A tyrosine on a strand of the bacterial 16S rRNA methyltransferase RsmD sits amid the surface a nanobody is modelled to cover, with loops beside it and a helix farther along. All structures here are computed, and so is every verdict on whether a swap strengthens, weakens or maintains binding.

The target: MRIVGGIYRGKRLKIGRDLEVQPTKNRVREALFDILKDIKEGTFLDLYAGLGTIGLEALSRGAKEVVFVEKREECVKIIEKNLNELGIKRKAKIYCLPAEEALTILSKNGKKFKFIFLDPPYAIILEKLKEILEMIGRHQFLIHGGTLILEHQRAKNIPRIIAPFYLYKQKEYGKSVLSFYKKSAD

The starting nanobody: QVQLQESGGGLVQAGGSLRLSCAVSGSTITFDIMDWYRQAPGKQRELVASLANGGSTYYADSVKGRFTITRDNAKNTVYLQMNSLKPEDTAVYYCHALYLPPDDIDDDYHYWGQGTQVTVSS

Modelled complex:
Amino acid sequence: MRIVGGIYRGKRLKIGRDLEVQPTKNRVREALFDILKDIKEGTFLDLYAGLGTIGLEALSRGAKEVVFVEKREECVKIIEKNLNELGIKRKAKIYCLPAEEALTILSKNGKKFKFIFLDPPYAIILEKLKEILEMIGRHQFLIHGGTLILEHQRAKNIPRIIAPFYLYKQKEYGKSVLSFYKKSAD
Amino acid sequence: QVQLQESGGGLVQAGGSLRLSCAVSGSTITFDIMDWYRQAPGKQRELVASLANGGSTYYADSVKGRFTITRDNAKNTVYLQMNSLKPEDTAVYYCHALYLPPDDIDDDYHYWGQGTQVTVSS
Repeated sequence: MRIVGGIYRGKRLKIGRDLEVQPTKNRVREALFDILKDIKEGTFLDLYAGLGTIGLEALSRGAKEVVFVEKREECVKIIEKNLNELGIKRKAKIYCLPAEEALTILSKNGKKFKFIFLDPPYAIILEKLKEILEMIGRHQFLIHGGTLILEHQRAKNIPRIIAPFYLYKQKEYGKSVLSFYKKSAD
Repeated sequence: QVQLQESGGGLVQAGGSLRLSCAVSGSTITFDIMDWYRQAPGKQRELVASLANGGSTYYADSVKGRFTITRDNAKNTVYLQMNSLKPEDTAVYYCHALYLPPDDIDDDYHYWGQGTQVTVSS
């Protein structure tokens, strides 16, 4: 597992020796950031971060700040280790919390993001996914011109529209799909 | 050719109410999302309210509980009811419509009205 672009291109990421975690593959991360293109000086939310490989890639590509949300403490420790080894911990904030609790705290702090990435558990039910998307909209986490990206299985039924968001692009990478949402008048 | 025409703007005292209307002409398309945006002088345009064809709604925190978006399909018109108006609500209000073709996720069609001025005096 390595950073595939930006100023840390080629750096290997710690992934934990005994962790049963499947981080986003290098090819999917590369494809995502080829599509996004405008990371520089943007604020990024890595929701359901896992080992944080998406957020770490964003920092390498010039993101101003990344907020990582991950409830599993062992994964958070790996994110911190990689941030320390790259010397970029000052550009990161980490919430070791379930997504809903972290979003509640972030809303009270007035946080906003140009990019929001979601890689929820494989088994997440549709109603829970809708609730998360509704929270993101209700609390205005996505700025005008921003992009919300959902990674999910190819067969997963996901909403095309959750006001104010709509699905405007999908790309398939094996069994995984990247689905891209934006605000209705972007 | 689809046209969106806003009406109902004007000057109102703080605490008052206005109803904005957005009439859609030149098409019988059912739009997937109908929105109201506003732009105050020197500020970025902001989304105020959104109504999806499936009934889901969104309201900016600054207007929640005071503003209501509705649609009248028979008149092909969307409304913004604005109650308890504040000087901070002063802006040009724009109607926006989004059409998403059912067979092509990569296509989206955007339509904008010309805007209507709302001025709330203190």

Numbering is sequential along each chain. At the outset, the binder's CDR3 surrounds that tyrosine, Y166, CDR1 meets the target's I161 and S184, and CDR2 lies over its A163 and P164. Every swap is in the binder, and each trial is compared with the running best, initially the starting design.

Problem. What does Y58->R/I105->M do?

Solution. Predicted affinity falls sharply. Y58 in CDR2 lies against the target's G137, Q140, A163 and P164, while I105 in CDR3 touches its L167 and Q170. The variant cannot be placed reliably. An arginine near the target's R138 may be repelled, but the swaps cannot be judged separately.

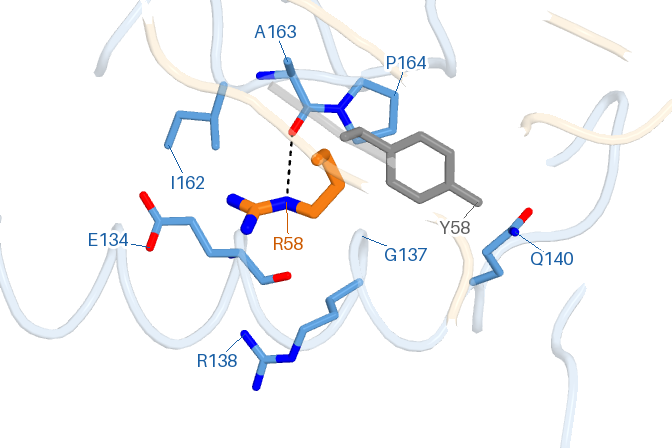
Y58->R near target G137, R138, Q140, A163 and P164, with the old side chain gray, the new one orange and target residues blue. Only one of the repeated predictions is pictured each time, with dashes for its possible hydrogen bonds; the text goes by what most predictions agree on, which may be fewer bonds.

Problem. How does Y58->D/L98->V fare?

Solution. It is strongly disfavored by the calculation. Aspartate removes the ring that hydrogen-bonds to the target's Q140, and valine shortens a CDR3 side chain resting on its Y166. Both could cost packing, though no dependable model confirms this.

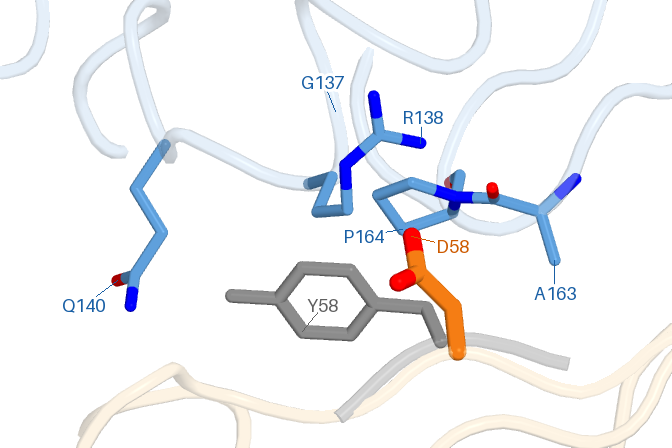
Y58->D overlaid on the earlier pose, near target R138, Q140, A163 and P164.

Problem. What if the swaps are paired as L98->V/I105->M?

Solution. This is expected to hurt, and the binding geometry is uncertain. With Y58 intact, at least one CDR3 swap appears costly. Valine may fall short of the target's Y166, or flexible methionine may sit less well against its L167.

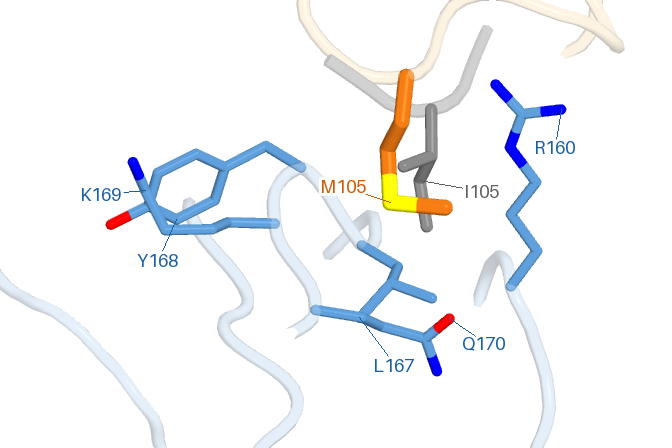
I105->M near target L167, Y168, K169 and Q170.

Problem. What comes of A52->P/Y58->N in CDR2?

Solution. Predicted affinity rises greatly, and this becomes the running best. A52 only grazes the target, whereas proline rests on its A163. N58 gives up tyrosine's bond to Q140 and hydrogen-bonds to the target backbone at E134 and A163. In the framework, L47 and D61 gain backbone hydrogen bonds to the target's Q140 and R138, though binder Y37 and S56 lose hydrogen bonds. A compact amide may let the surfaces settle closer, but proline could share the credit.

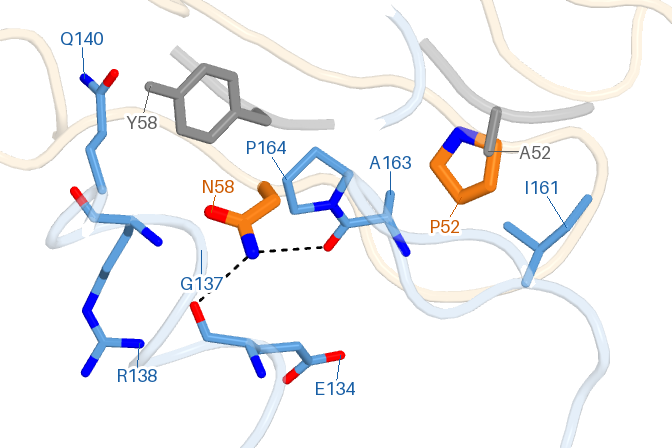
A52->P/Y58->N near target E134, R138, Q140, A163 and P164.

Problem. How does CDR3 respond to L98->F/L100->F?

Solution. The variant is expected to be a much weaker binder. L98 contacts the target's Y166 and S184, and L100 its R160, I161 and Y166. No trustworthy complex emerges, perhaps because rigid rings crowd the space the leucines fill.

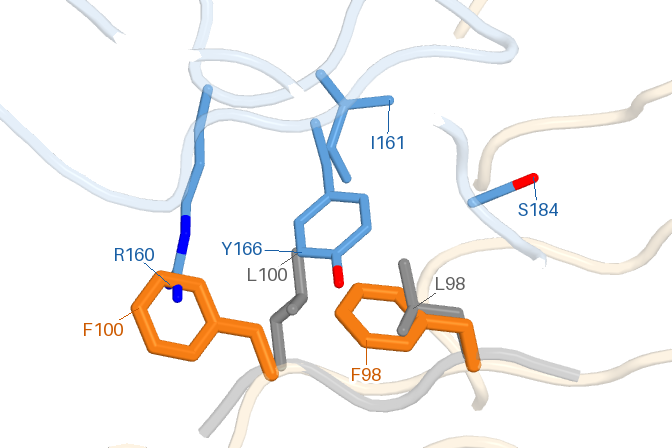
L98->F/L100->F overlaid on the earlier pose, near target R160, I161, Y166 and S184.

Problem. What is the effect of I33->L in CDR1?

Solution. It is favored by the calculation and carried forward. Isoleucine touches the target's I161 and S184, while leucine touches I161 and A163. Framework Y37 gains hydrogen bonds to the target's S184 and the backbone of A185, although binder L98 leaves S184. The side chains are equal in size, so moving the branch outward probably improves the fit.

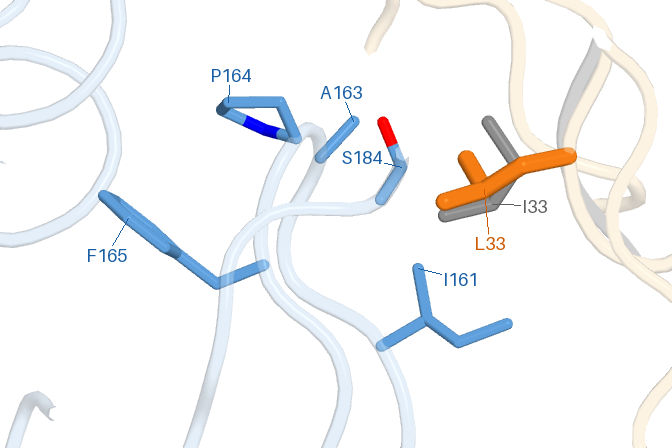
I33->L near target I161, A163, P164 and S184.

Problem. What about L33->R?

Solution. Predicted affinity drops steeply, and the complex cannot be modelled with confidence. Leucine meets the target's nonpolar I161 and A163, a patch that probably offers little to a long, charged side chain.

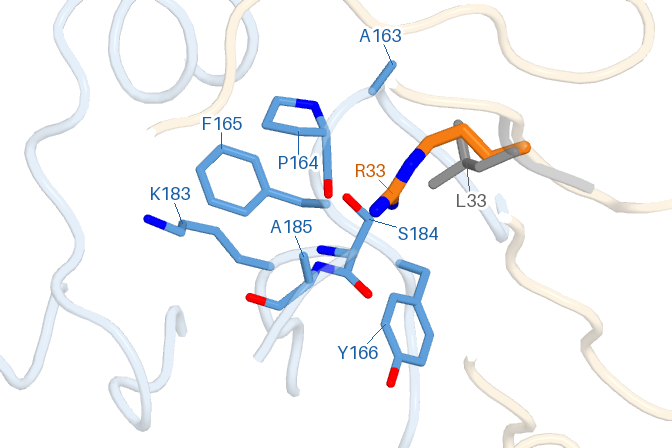
L33->R overlaid on the earlier pose, near target A163, P164, Y166 and S184.

Problem. Where does S50->L/Y59->D lead?

Solution. It is expected to hurt badly, with no clear binding arrangement. In CDR2, S50 sits against the target's P164 and Y59 only brushes its R138. Leucine may be too bulky, or losing tyrosine may unsettle the nanobody itself.

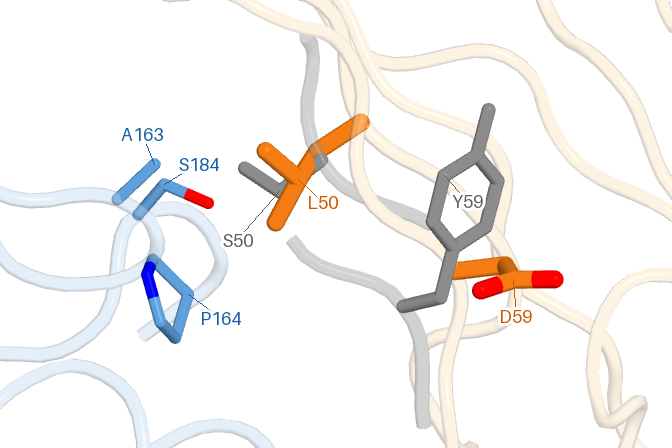
S50->L/Y59->D near target A163, P164 and S184.

Problem. What happens with L33->I/N58->Y, which restores both starting residues?

Solution. The calculation heavily disfavors it. I33 exchanges the target's A163 for S184. Y58 again covers the target's G137 and Q140, without asparagine's bonds to the backbone of E134 and A163, and binder R45, L47 and S50 lose contacts. P52 is still present, so proline alone seems insufficient to sustain the earlier gains.

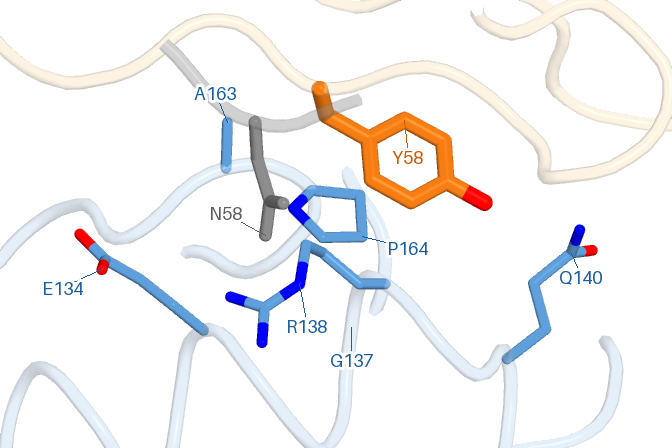
N58->Y near target E134, G137, Q140, A163 and P164.

Problem. How does L33->I/L100->N compare with the running best?

Solution. It is expected to be a far weaker binder, and its placement is unresolved. Isoleucine undoes a favored swap, while asparagine puts a polar group where L100 meets the target's R160, I161 and Y166. Both may contribute.

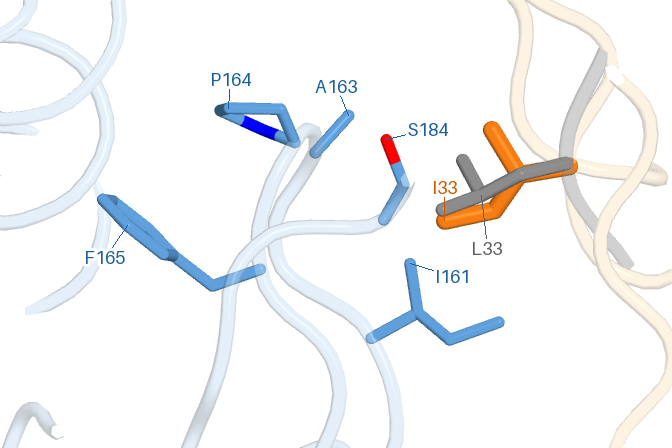
L33->I overlaid on the earlier pose, near target I161, A163 and S184.

Problem. What follows from S56->I/L100->I?

Solution. Predicted affinity falls. In CDR2, I56 leans on the target's E134, which serine scarcely reaches, and binder I105 picks up its R160. However, I100 keeps only R160 and Y166, losing I161. That loss is a plausible cause, though neither swap is isolated.

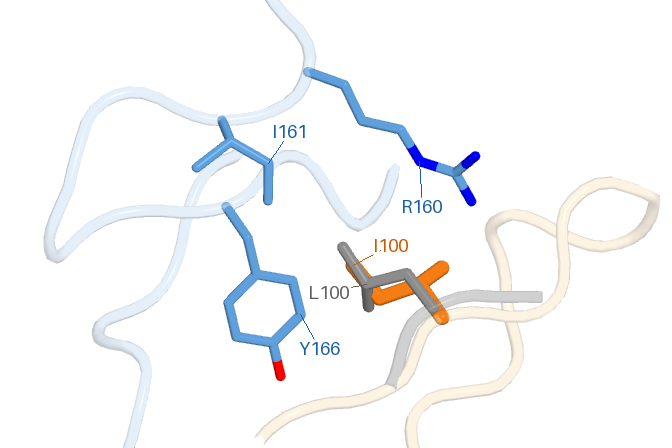
L100->I near target R160, I161 and Y166.

Problem. And S56->N/L98->F?

Solution. This pair is strongly disfavored by the calculation, and no credible complex results. S56 makes only glancing contact, whereas L98 lies on the target's Y166. Phenylalanine at 98 again accompanies a large loss, suggesting crowding, but never appears alone.

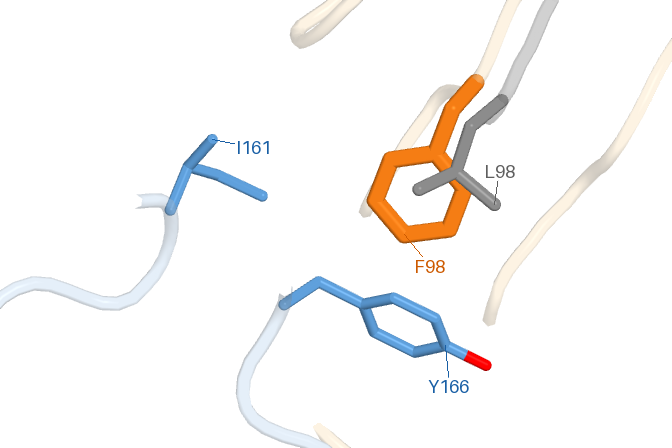
L98->F near target I161 and Y166.

Problem. What does S56->T/D108->A bring?

Solution. It is expected to help, and becomes the running best. T56 makes fuller contact with the target's E134. In CDR3, A108 still touches the target's Y166 but forfeits aspartate's hydrogen bond to it and salt bridge to K182. Binder N58 and H110 gain hydrogen bonds to the target backbone at R138 and D186. Aspartate's bonds may barely repay the cost of shedding water, though the gain could come from either swap.

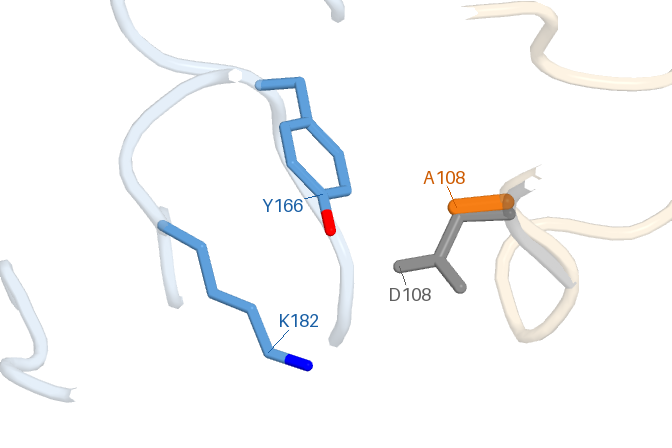
D108->A near target Y166 and K182.

Problem. What does the calculation make of L33->D?

Solution. Predicted affinity plunges, leaving no reliable model. L33 now touches the target's I161, A163 and S184. Aspartate fares poorly here, as arginine does, which suggests this largely nonpolar patch resists either charge.

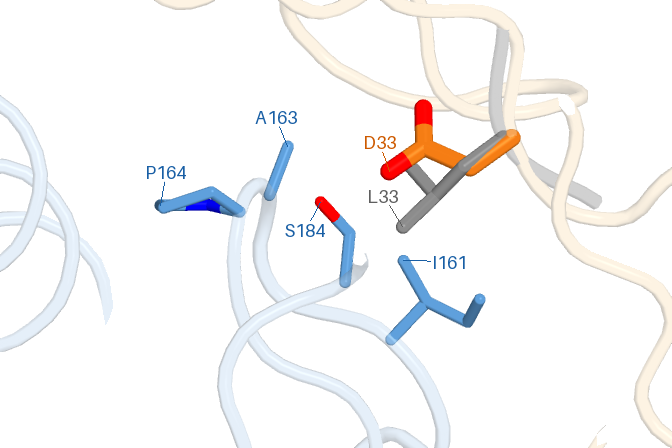
L33->D overlaid on the earlier pose, near target I161, A163, P164 and S184.

Problem. What is the result of N53->L/Y109->R?

Solution. Predicted affinity is essentially unchanged, and the running best stays. Neither position 53 in CDR2 nor 109 in CDR3 holds a lasting target contact before or after, which probably explains the tolerance.

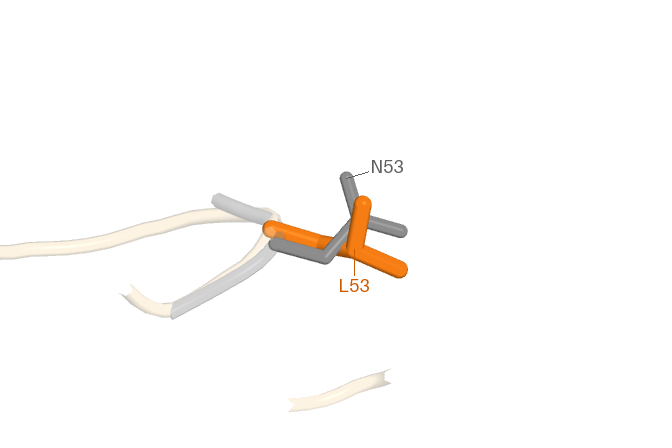
N53->L, with no target residue close enough to draw.

Problem. How does D106->G in CDR3 turn out?

Solution. It is expected to hurt. Both residues merely skim the target's Y168, so direct contacts do not explain it. Elsewhere, binder R45 gains a hydrogen bond, but N58 and H110 lose theirs to the target's R138 and D186, and N58 leaves P164. Glycine may loosen the loop and shift the whole fit.

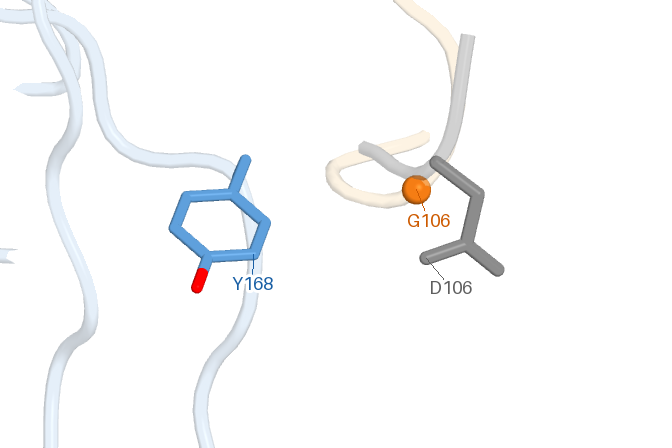
D106->G near target Y168.

Problem. What becomes of the design with D35->V/N58->S?

Solution. It is expected to be a much weaker binder. Valine in CDR1 cannot make aspartate's hydrogen bond to the target's S184. Serine, apparently too short, loses asparagine's bonds to the target backbone at E134, R138 and A163. Binder S50, T56 and D61 also lose contacts. Either swap could be responsible.

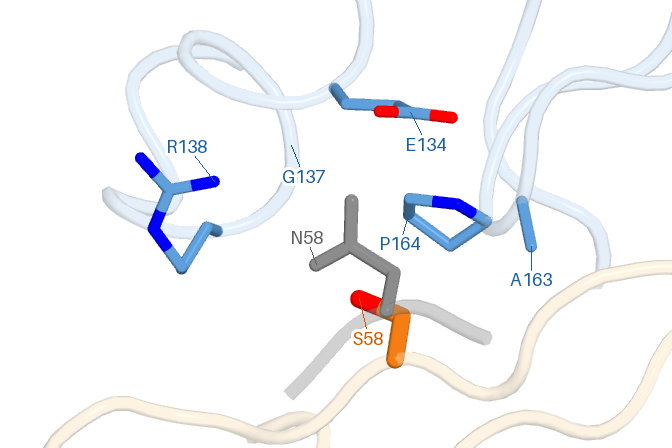
N58->S near target E134, R138, A163 and P164.

Problem. What does P52->F do?

Solution. Predicted affinity falls a long way. Phenylalanine contacts the target's I161 instead of A163, while binder T56 loses the target's E134 and H110 its bond to D186. The large ring, or the loss of proline's rigidity, probably displaces CDR2.

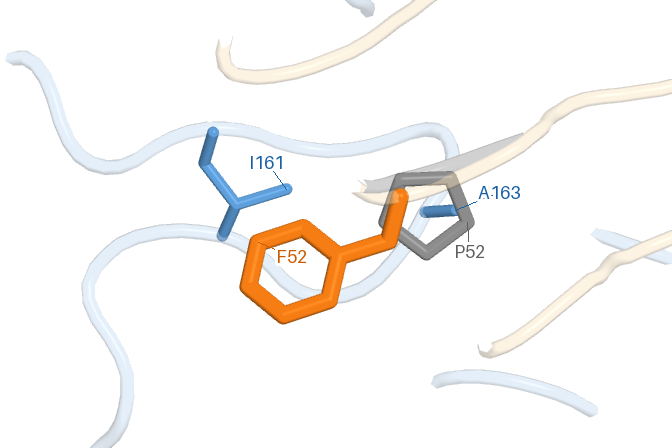
P52->F near target I161 and A163.

The best design overall carries I33->L/A52->P/S56->T/Y58->N/D108->A. It is expected to be a much stronger binder than the start, and its interface is modelled with confidence.

Its sequence: QVQLQESGGGLVQAGGSLRLSCAVSGSTITFDLMDWYRQAPGKQRELVASLPNGGTTNYADSVKGRFTITRDNAKNTVYLQMNSLKPEDTAVYYCHALYLPPDDIDDAYHYWGQGTQVTVSS

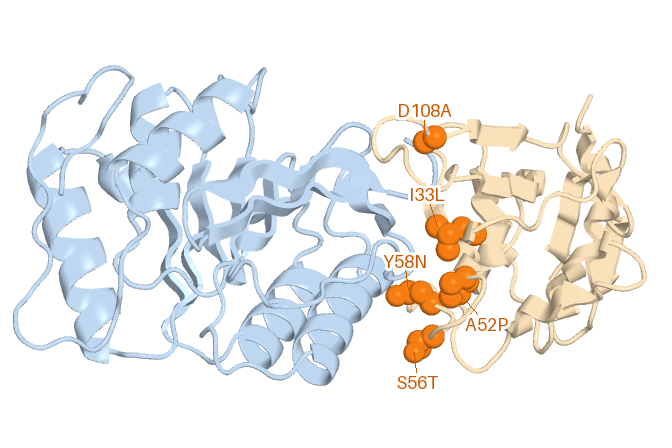
The whole final complex, target pale blue and binder pale orange, with side chains that differ from the start as orange spheres.

The predictions favor compact, closely fitted side chains over the target's I161, A163 and P164: leucine at binder position 33, proline at 52 and a small residue such as serine at 50. Toward the target's helix, they favor asparagine at 58, bonding to the backbone of E134, R138 and A163, with T56 beside it and framework D61 pairing with R138.

Around the target's Y166, the favored design keeps leucines at binder positions 98 and 100, accepts alanine at 108, and lays I105 along the strand. Polar binder residues D35, Y37, H96 and H110 hydrogen-bond to the target's S184 to D186. Positions 53 and 109 appear tolerant.

The clearest things to avoid, by these predictions, are charge at 33, phenylalanine at 52 and glycine at 106. Evidence from paired swaps also argues, less firmly, against rings or altered branching at 98 and 100, bulk at 50, valine at 35, and tyrosine, serine or charge at 58.